The target was Cytotoxin from Chloroflexota.

Target sequence: MPIELTKRFIKQYARLPKAIQQKVDKALALLDTDFRHPGLRSHPIESAPGVIEAYVDRKYRMTFERHGDSLIMRNVDNHDDCLRQP

Starting minibinder sequence: DDDEIFSAEGLLRYLEAHLAKGDVDEFVFALIRFFVNQVKSARRQRRLVNALELAIEHGNVTEGERERLKELLEMAKKAHAEQAAAEAAAQ

The predicted pose of the binder on its target:
Amino acid sequence: MPIELTKRFIKQYARLPKAIQQKVDKALALLDTDFRHPGLRSHPIESAPGVIEAYVDRKYRMTFERHGDSLIMRNVDNHDDCLRQP
Amino acid sequence: DDDEIFSAEGLLRYLEAHLAKGDVDEFVFALIRFFVNQVKSARRQRRLVNALELAIEHGNVTEGERERLKELLEMAKKAHAEQAAAEAAAQ
Repeated sequence: MPIELTKRFIKQYARLPKAIQQKVDKALALLDTDFRHPGLRSHPIESAPGVIEAYVDRKYRMTFERHGDSLIMRNVDNHDDCLRQP
Repeated sequence: DDDEIFSAEGLLRYLEAHLAKGDVDEFVFALIRFFVNQVKSARRQRRLVNALELAIEHGNVTEGERERLKELLEMAKKAHAEQAAAEAAAQ
């Protein structure tokens, strides 16, 4: 499933510690294979209809939306800030 | 515009343009790393390698920027070699 990136997602990714960037890279590989993979714990965000949140690790989340056959990555940040600006 | 959407081709064209101008900073360096790790196309990886080589040899970049680009070039060459081998094996 093709993954497309917003400039916002790329900016947030670039700010992350390298160890977290590596975890995001693995999570994106899972999304590309199967966005319903259990390790992603994908779930809709009630306050942002159409936006899905996926797990990166204990502290970090990423958000995306489905647009046709593509996934559009929106944000990656610590959990609280990701929910505040999905 | 933070809502701008990049496909793999769009990201590659963005990088080619900035490398050709010597307009490199921490954002551009992070994008190159992202591309190298995520874009699984030997043809596109070859284009990035070529753009990096031209920027290093002919670009209007500082010595520090050139050293950073040399590190990224080695990562890109390795990724390209691995991806090219994988594509050849799949045919």

All structures and effects of sequence changes were inferred from computational predictions, not measured.

## Mutant I5P

The binder carrying I5P was predicted to bind less well than the starting design, which remained the baseline. Binder I5, in the N-terminal loop, had rested against target E4 and I72, whereas the mutant could not be placed reliably. Proline restricts the backbone and may have distorted a segment that hydrogen-bonded to the target's main chain.

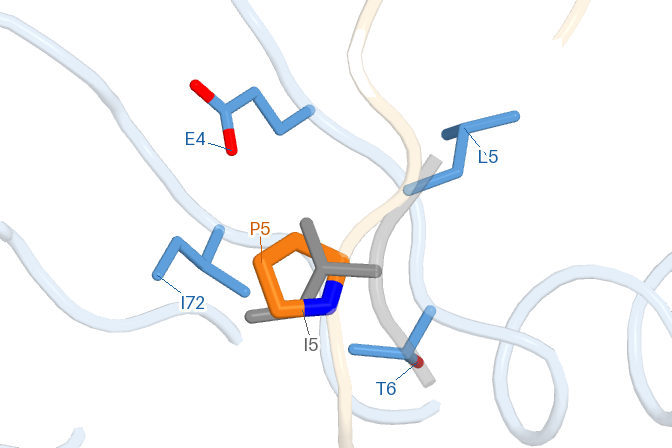
I5P, with the old side chain in gray, the new one in orange, and target E4, L5, T6 and I72 in blue. The close-ups each come from a single predicted structure, whose polar contacts are dashed; only those that persist from model to model count as bonds in the text.

## Mutant Q38N

With Q38N, predicted binding was greatly enhanced, and this mutant became the baseline. In binder helix 2, Q38 had hydrogen-bonded to target D25 and lain against D25 and L28. Asparagine kept the hydrogen bond without that packing, while binder F27 gained contact with target A14. The shorter amide may have let the helix settle more favorably.

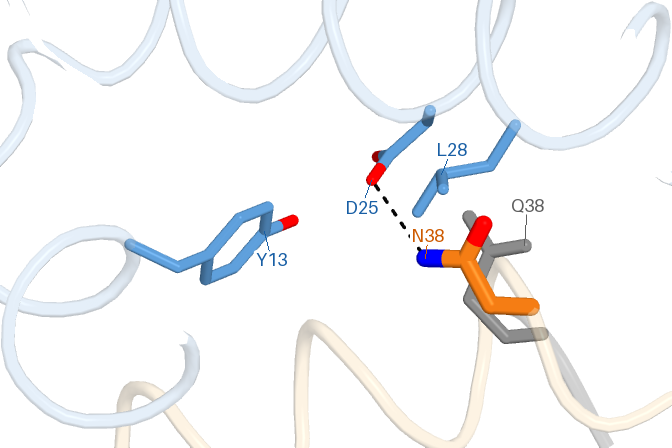
Q38N beside target Y13, D25 and L28.

## Mutant A30L/F34N

Together, A30L and F34N made for a far worse predicted binder. In helix 2, A30 had contacted target A14, and F34 had covered target L5, Y13 and L28; the mutant gave no dependable complex. A polar amide probably suited that hydrophobic patch poorly, although crowding by leucine could also have contributed.

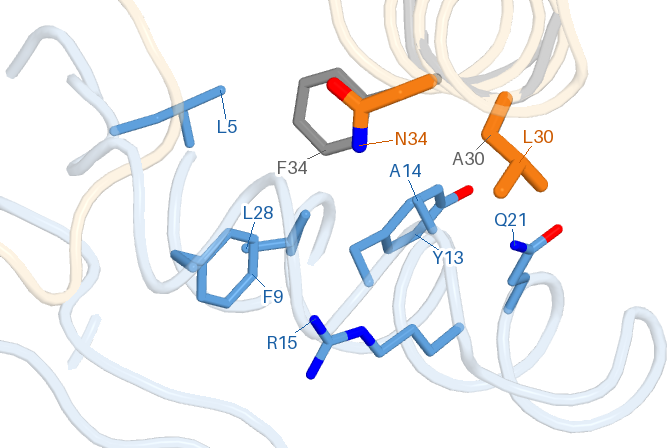
A30L and F34N laid onto the earlier design's pose, near target L5, Y13, A14 and L28.

## Mutant E4D/R33D

The E4D/R33D mutant showed a loss in computed affinity. Binder loop residue 4 retained its backbone hydrogen bond to target K7. In helix 2, residue 33 exchanged a hydrogen bond to target Q21 for a salt bridge to target K18, and binder F27 lost contact with target A14. The new ion pair thus brought no net benefit, though neither change could be blamed alone.

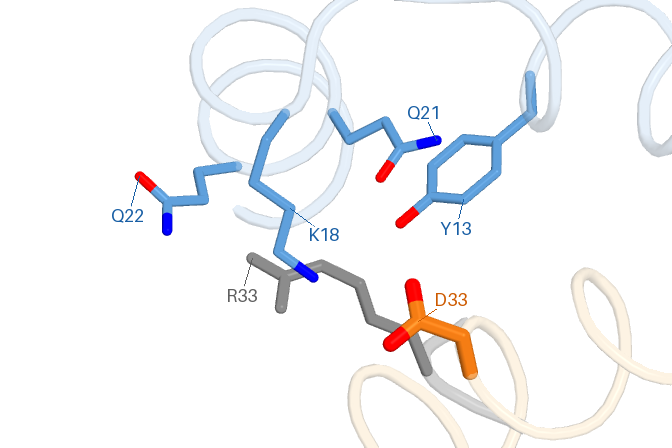
R33D with target Y13, K18, Q21 and Q22.

## Mutant S7K

Predicted affinity for S7K fell sharply. Binder S7, in the loop, had only grazed target E4, and with lysine no convincing binding arrangement emerged. Although lysine could in principle pair with that glutamate, the loop may have needed a small residue here.

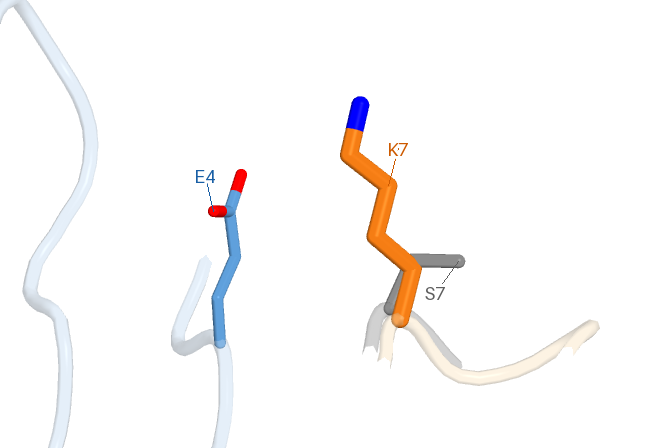
S7K next to target E4.

## Mutant F27W

The binder carrying F27W fell far short of the baseline in predicted binding. F27, in helix 2, had lain across target I10, K11 and A14. Tryptophan kept the contacts with I10 and K11 but met target K7 in place of A14. This modest shift did not readily explain so large a loss, though the bigger ring may have fitted less well.

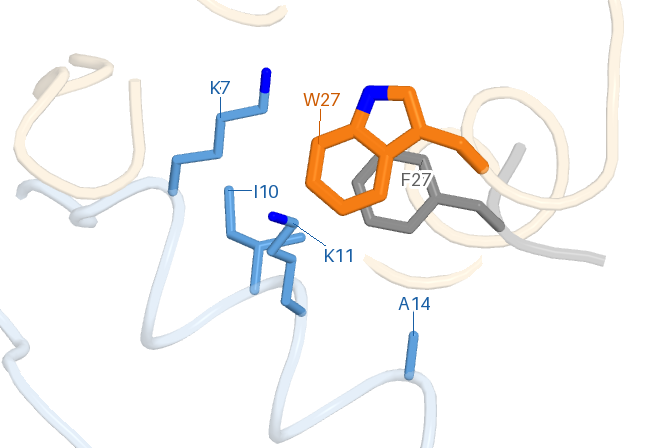
F27W against target K7, I10, K11 and A14.

## Mutant S7Y

With S7Y, modelled binding was greatly diminished. The original loop serine had made only marginal contact with target E4, yet the mutant had no well-defined position on the target. As with lysine, the likely difficulty was added bulk or the loss of serine's role in shaping the loop.

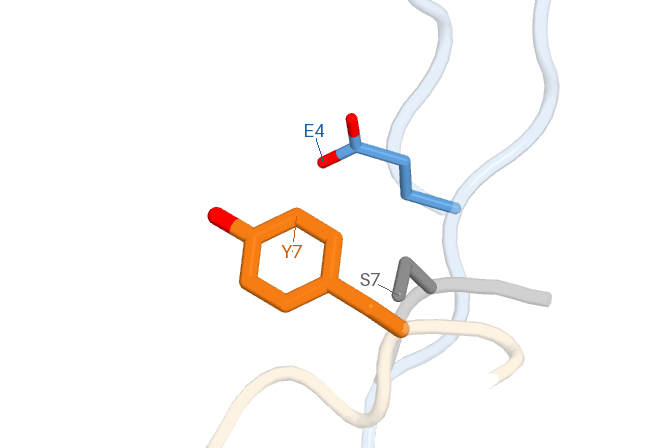
S7Y next to target E4.

## Mutant F6V/F34D

Combining F6V and F34D made for a much weaker predicted binder. Loop residue F6 had hydrogen-bonded to the backbone of target L5 and leaned on target K7 and I10, while binder F34 had covered target L5, Y13 and L28. No reliable complex was obtained. Burying aspartate in a hydrophobic patch would be costly, but its effect could not be separated from that of the valine.

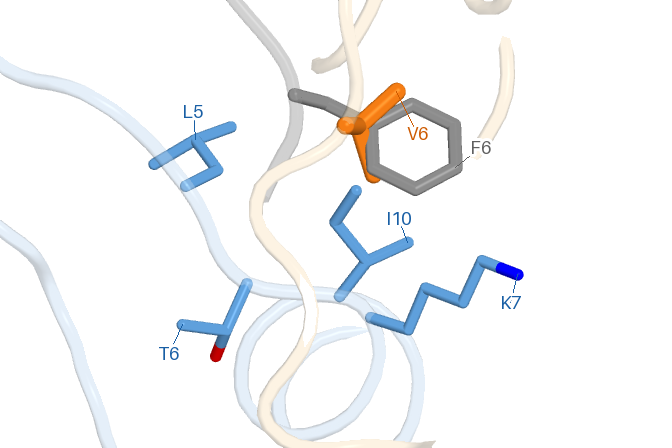
F6V with target L5, T6, K7 and I10.

## Mutant D1S/R33L

The D1S/R33L mutant showed a large gain in computed affinity and became the baseline, retaining Q38N. Binder residue 1 only brushed target K7 before and after. Residue 33 traded its hydrogen bond to target Q21 for packing against target Y13, which also gained a hydrogen bond from binder N37. Binder F27 picked up target K7, while binder F27 and A30 left target A14 and binder F6 left target I10. Leucine against the tyrosine ring was a plausible source of the gain, but neither change was tested alone.

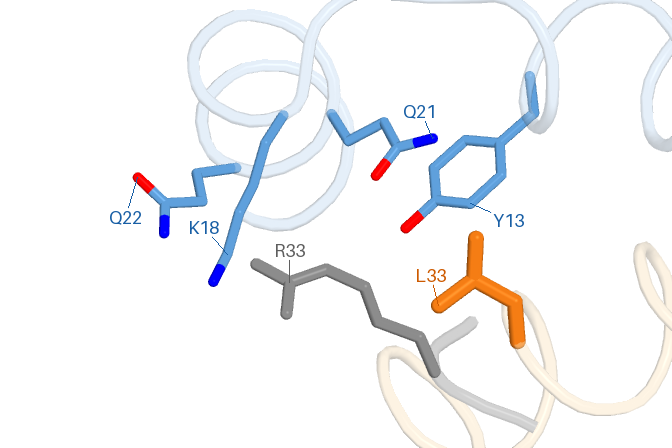
R33L with target Y13, K18, Q21 and Q22.

## Mutant F34L

Predicted affinity for F34L dropped steeply. Leucine still touched target L5 and Y13 but reached I10 instead of L28. Binder N37 switched its hydrogen bond from target Y13 to D25, binder N38 lost its bond to D25, and binder D2 lost its backbone bond to target K7. Binder F6 and A30 regained their earlier packing, without compensating. The aromatic ring appeared necessary to span the patch and position helix 2.

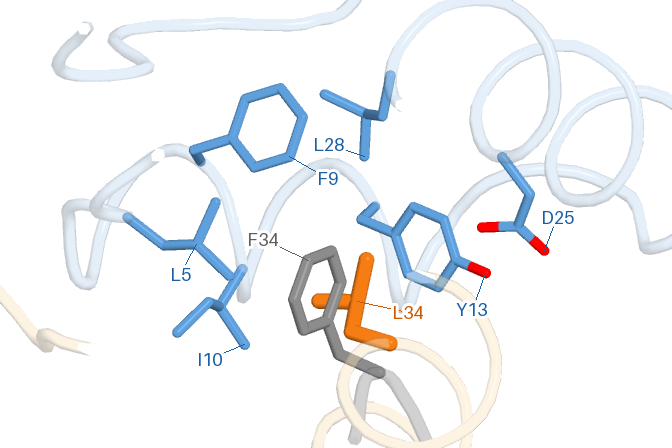
F34L among target L5, F9, I10, Y13, D25 and L28.

## Mutant E4R

The binder carrying E4R was predicted to underperform the baseline by a wide margin. Arginine preserved this loop position's backbone hydrogen bond to target K7, but binder D2 lost its own bond to K7, and binder F34 gained contact with target I10. Reversing the charge probably disfavored the loop's approach to the basic target residues K7, R8 and K11.

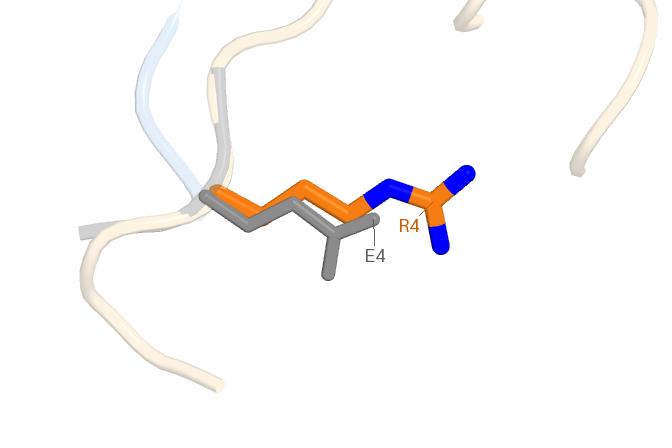
E4R, with no target residue close enough to be drawn.

## Mutant F6N

With F6N, predicted binding was severely reduced. Binder F6 had formed a backbone hydrogen bond with target L5 and rested on target K7; asparagine instead contacted and hydrogen-bonded to target E4. Binder D2 lost its backbone bonds to target K7 and R8 and its packing against R8, while binder F34 gained target I10. The phenyl ring seemed to help hold the whole loop in register.

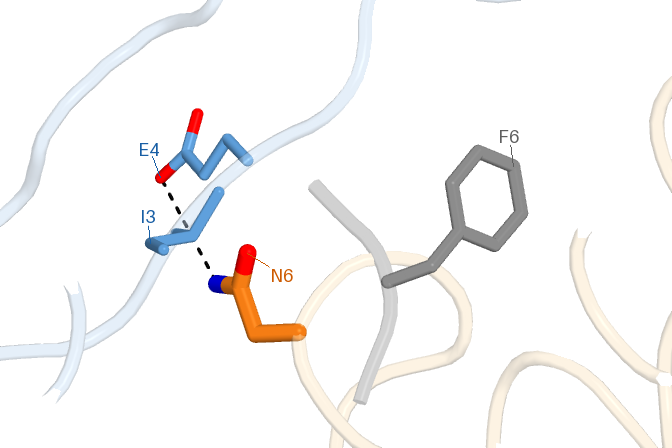
F6N near target I3 and E4, with the old binder laid onto the new pose.

## Mutant N37K

N37K made for a worse predicted binder. In helix 2, N37 had hydrogen-bonded to target Y13, whereas lysine lay against target D25 and formed a salt bridge with it. An ion pair competing with water may have been worth less than the bond it replaced, particularly as binder N38 already engaged D25.

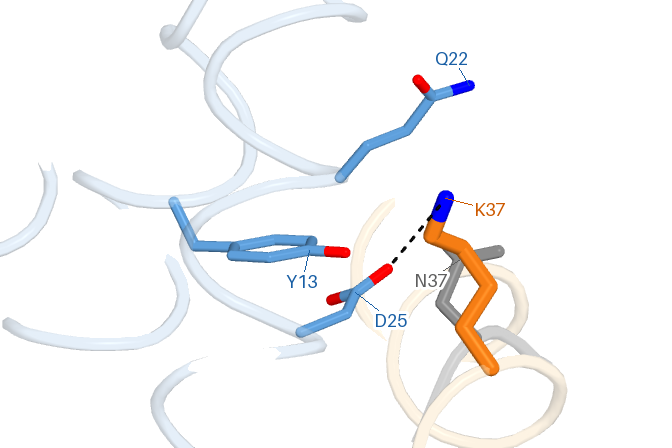
N37K with target Y13, Q22 and D25.

## Mutant F27Q

The F27Q mutant showed a large loss in computed affinity. Binder F27 had covered target K7, I10 and K11, but glutamine made no lasting contact, and binder N38 no longer lay against target D25. The surface formed by isoleucine and the lysines' aliphatic stems appeared to need a hydrophobic partner and, given the tryptophan result, one of phenylalanine's size.

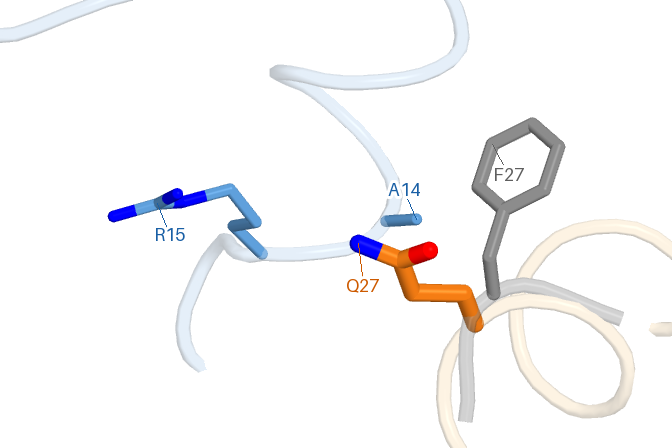
F27Q near target A14 and R15, with the old binder laid onto the new pose.

## Mutant L31R

Predicted affinity for L31R went down markedly. L31, in binder helix 2, had touched target I10, and the mutant could not be positioned with any certainty. A long, charged side chain was probably hard to accommodate beside this nonpolar part of the target.

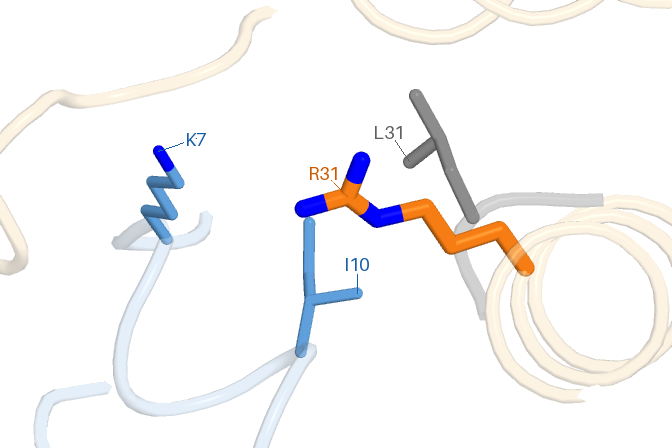
L31R beside target K7 and I10.

## Mutant F6D/N38S

The binder carrying F6D and N38S was predicted to bind far less well than the baseline. Binder F6 had engaged target L5 and K7, and binder N38 had hydrogen-bonded to target D25; the mutant yielded no trustworthy complex. Aspartate removed the loop's aromatic ring, and serine may have been too short to reach D25, so either change could have contributed.

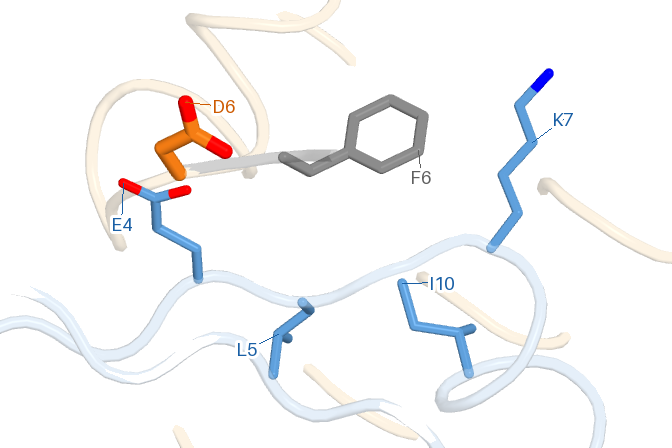
F6D with target E4, L5, K7 and I10.

## Mutant E4W

With E4W, modelled binding was much diminished. Tryptophan lay against target K7 but lost the backbone hydrogen bond that binder E4 had made to it. Binder D2 also lost its backbone bonds to target K7 and R8 and its packing against R8, while binder F34 gained target I10. The bulky ring apparently made its contact at the expense of the loop's main-chain pairing.

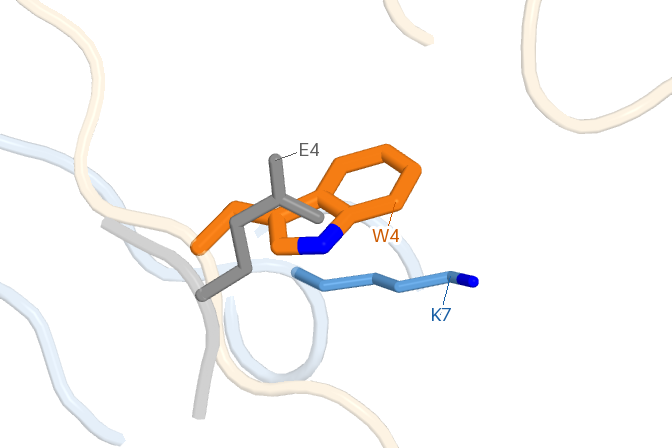
E4W beside target K7.

## Mutant F34I

F34I made for a far poorer predicted binder. Like leucine, isoleucine kept target L5 and Y13 and exchanged L28 for I10. Binder F6 and A30 regained target I10 and A14, respectively, while binder N38 lost its packing against target D25. The two aliphatic replacements together suggested that hydrophobicity could not substitute for the reach and flat shape of phenylalanine.

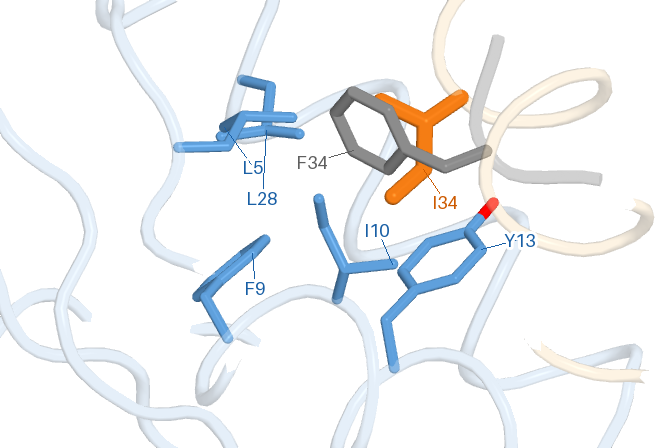
F34I among target L5, F9, I10, Y13 and L28.

## Mutant L31G

Predicted affinity for L31G went up, and the change was carried forward. Where leucine had pressed against target I10, glycine scarcely reached it, but L11 of binder helix 1 now contacted I10 and binder D3 formed a salt bridge with target R8. Removing the side chain may have allowed a closer fit, consistent with the poor tolerance of arginine here.

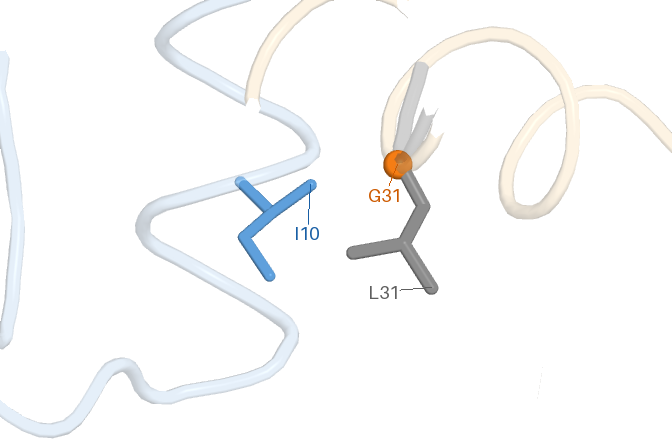
L31G beside target I10.

## The resulting design

The best design combined D1S, L31G, R33L and Q38N. It was predicted to bind far better than the starting design, and its interface was modelled with confidence.

Final sequence: SDDEIFSAEGLLRYLEAHLAKGDVDEFVFAGILFFVNNVKSARRQRRLVNALELAIEHGNVTEGERERLKELLEMAKKAHAEQAAAEAAAQ

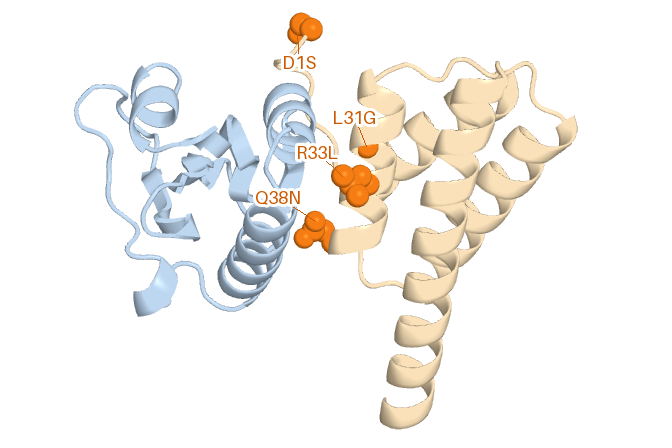
The final complex, with the target in pale blue, the binder in pale orange, and side chains that differ from the start as orange spheres.

The predictions favored a binder whose N-terminal loop paired its backbone with target L5, K7 and R8 through binder D2, E4 and F6. Acidic residues suited this segment, with binder D2 and D3 forming salt bridges to target K11 and R8. So did a hydrophobic I5 against target E4 and I72, an aromatic F6 and a small S7. Proline at binder position 5, arginine or tryptophan at 4, polar residues at 6 and large residues at 7 were disfavored.

Along binder helix 2, the predictions favored phenylalanine at 27, over target K7, I10 and K11, and at 34, over target L5, F9, Y13 and L28. Larger or polar replacements at 27 and aliphatic ones at 34 fared poorly. Binder position 31 did best with minimal bulk, leaving target I10 accessible to binder L11, and did badly with arginine. Leucine at 33 against target Y13 and A14 belonged to the preferred combination, although its own contribution was not isolated. At binder positions 37 and 38, short neutral amides hydrogen-bonding to target Y13 and D25 were favored over the longer lysine and glutamine, respectively.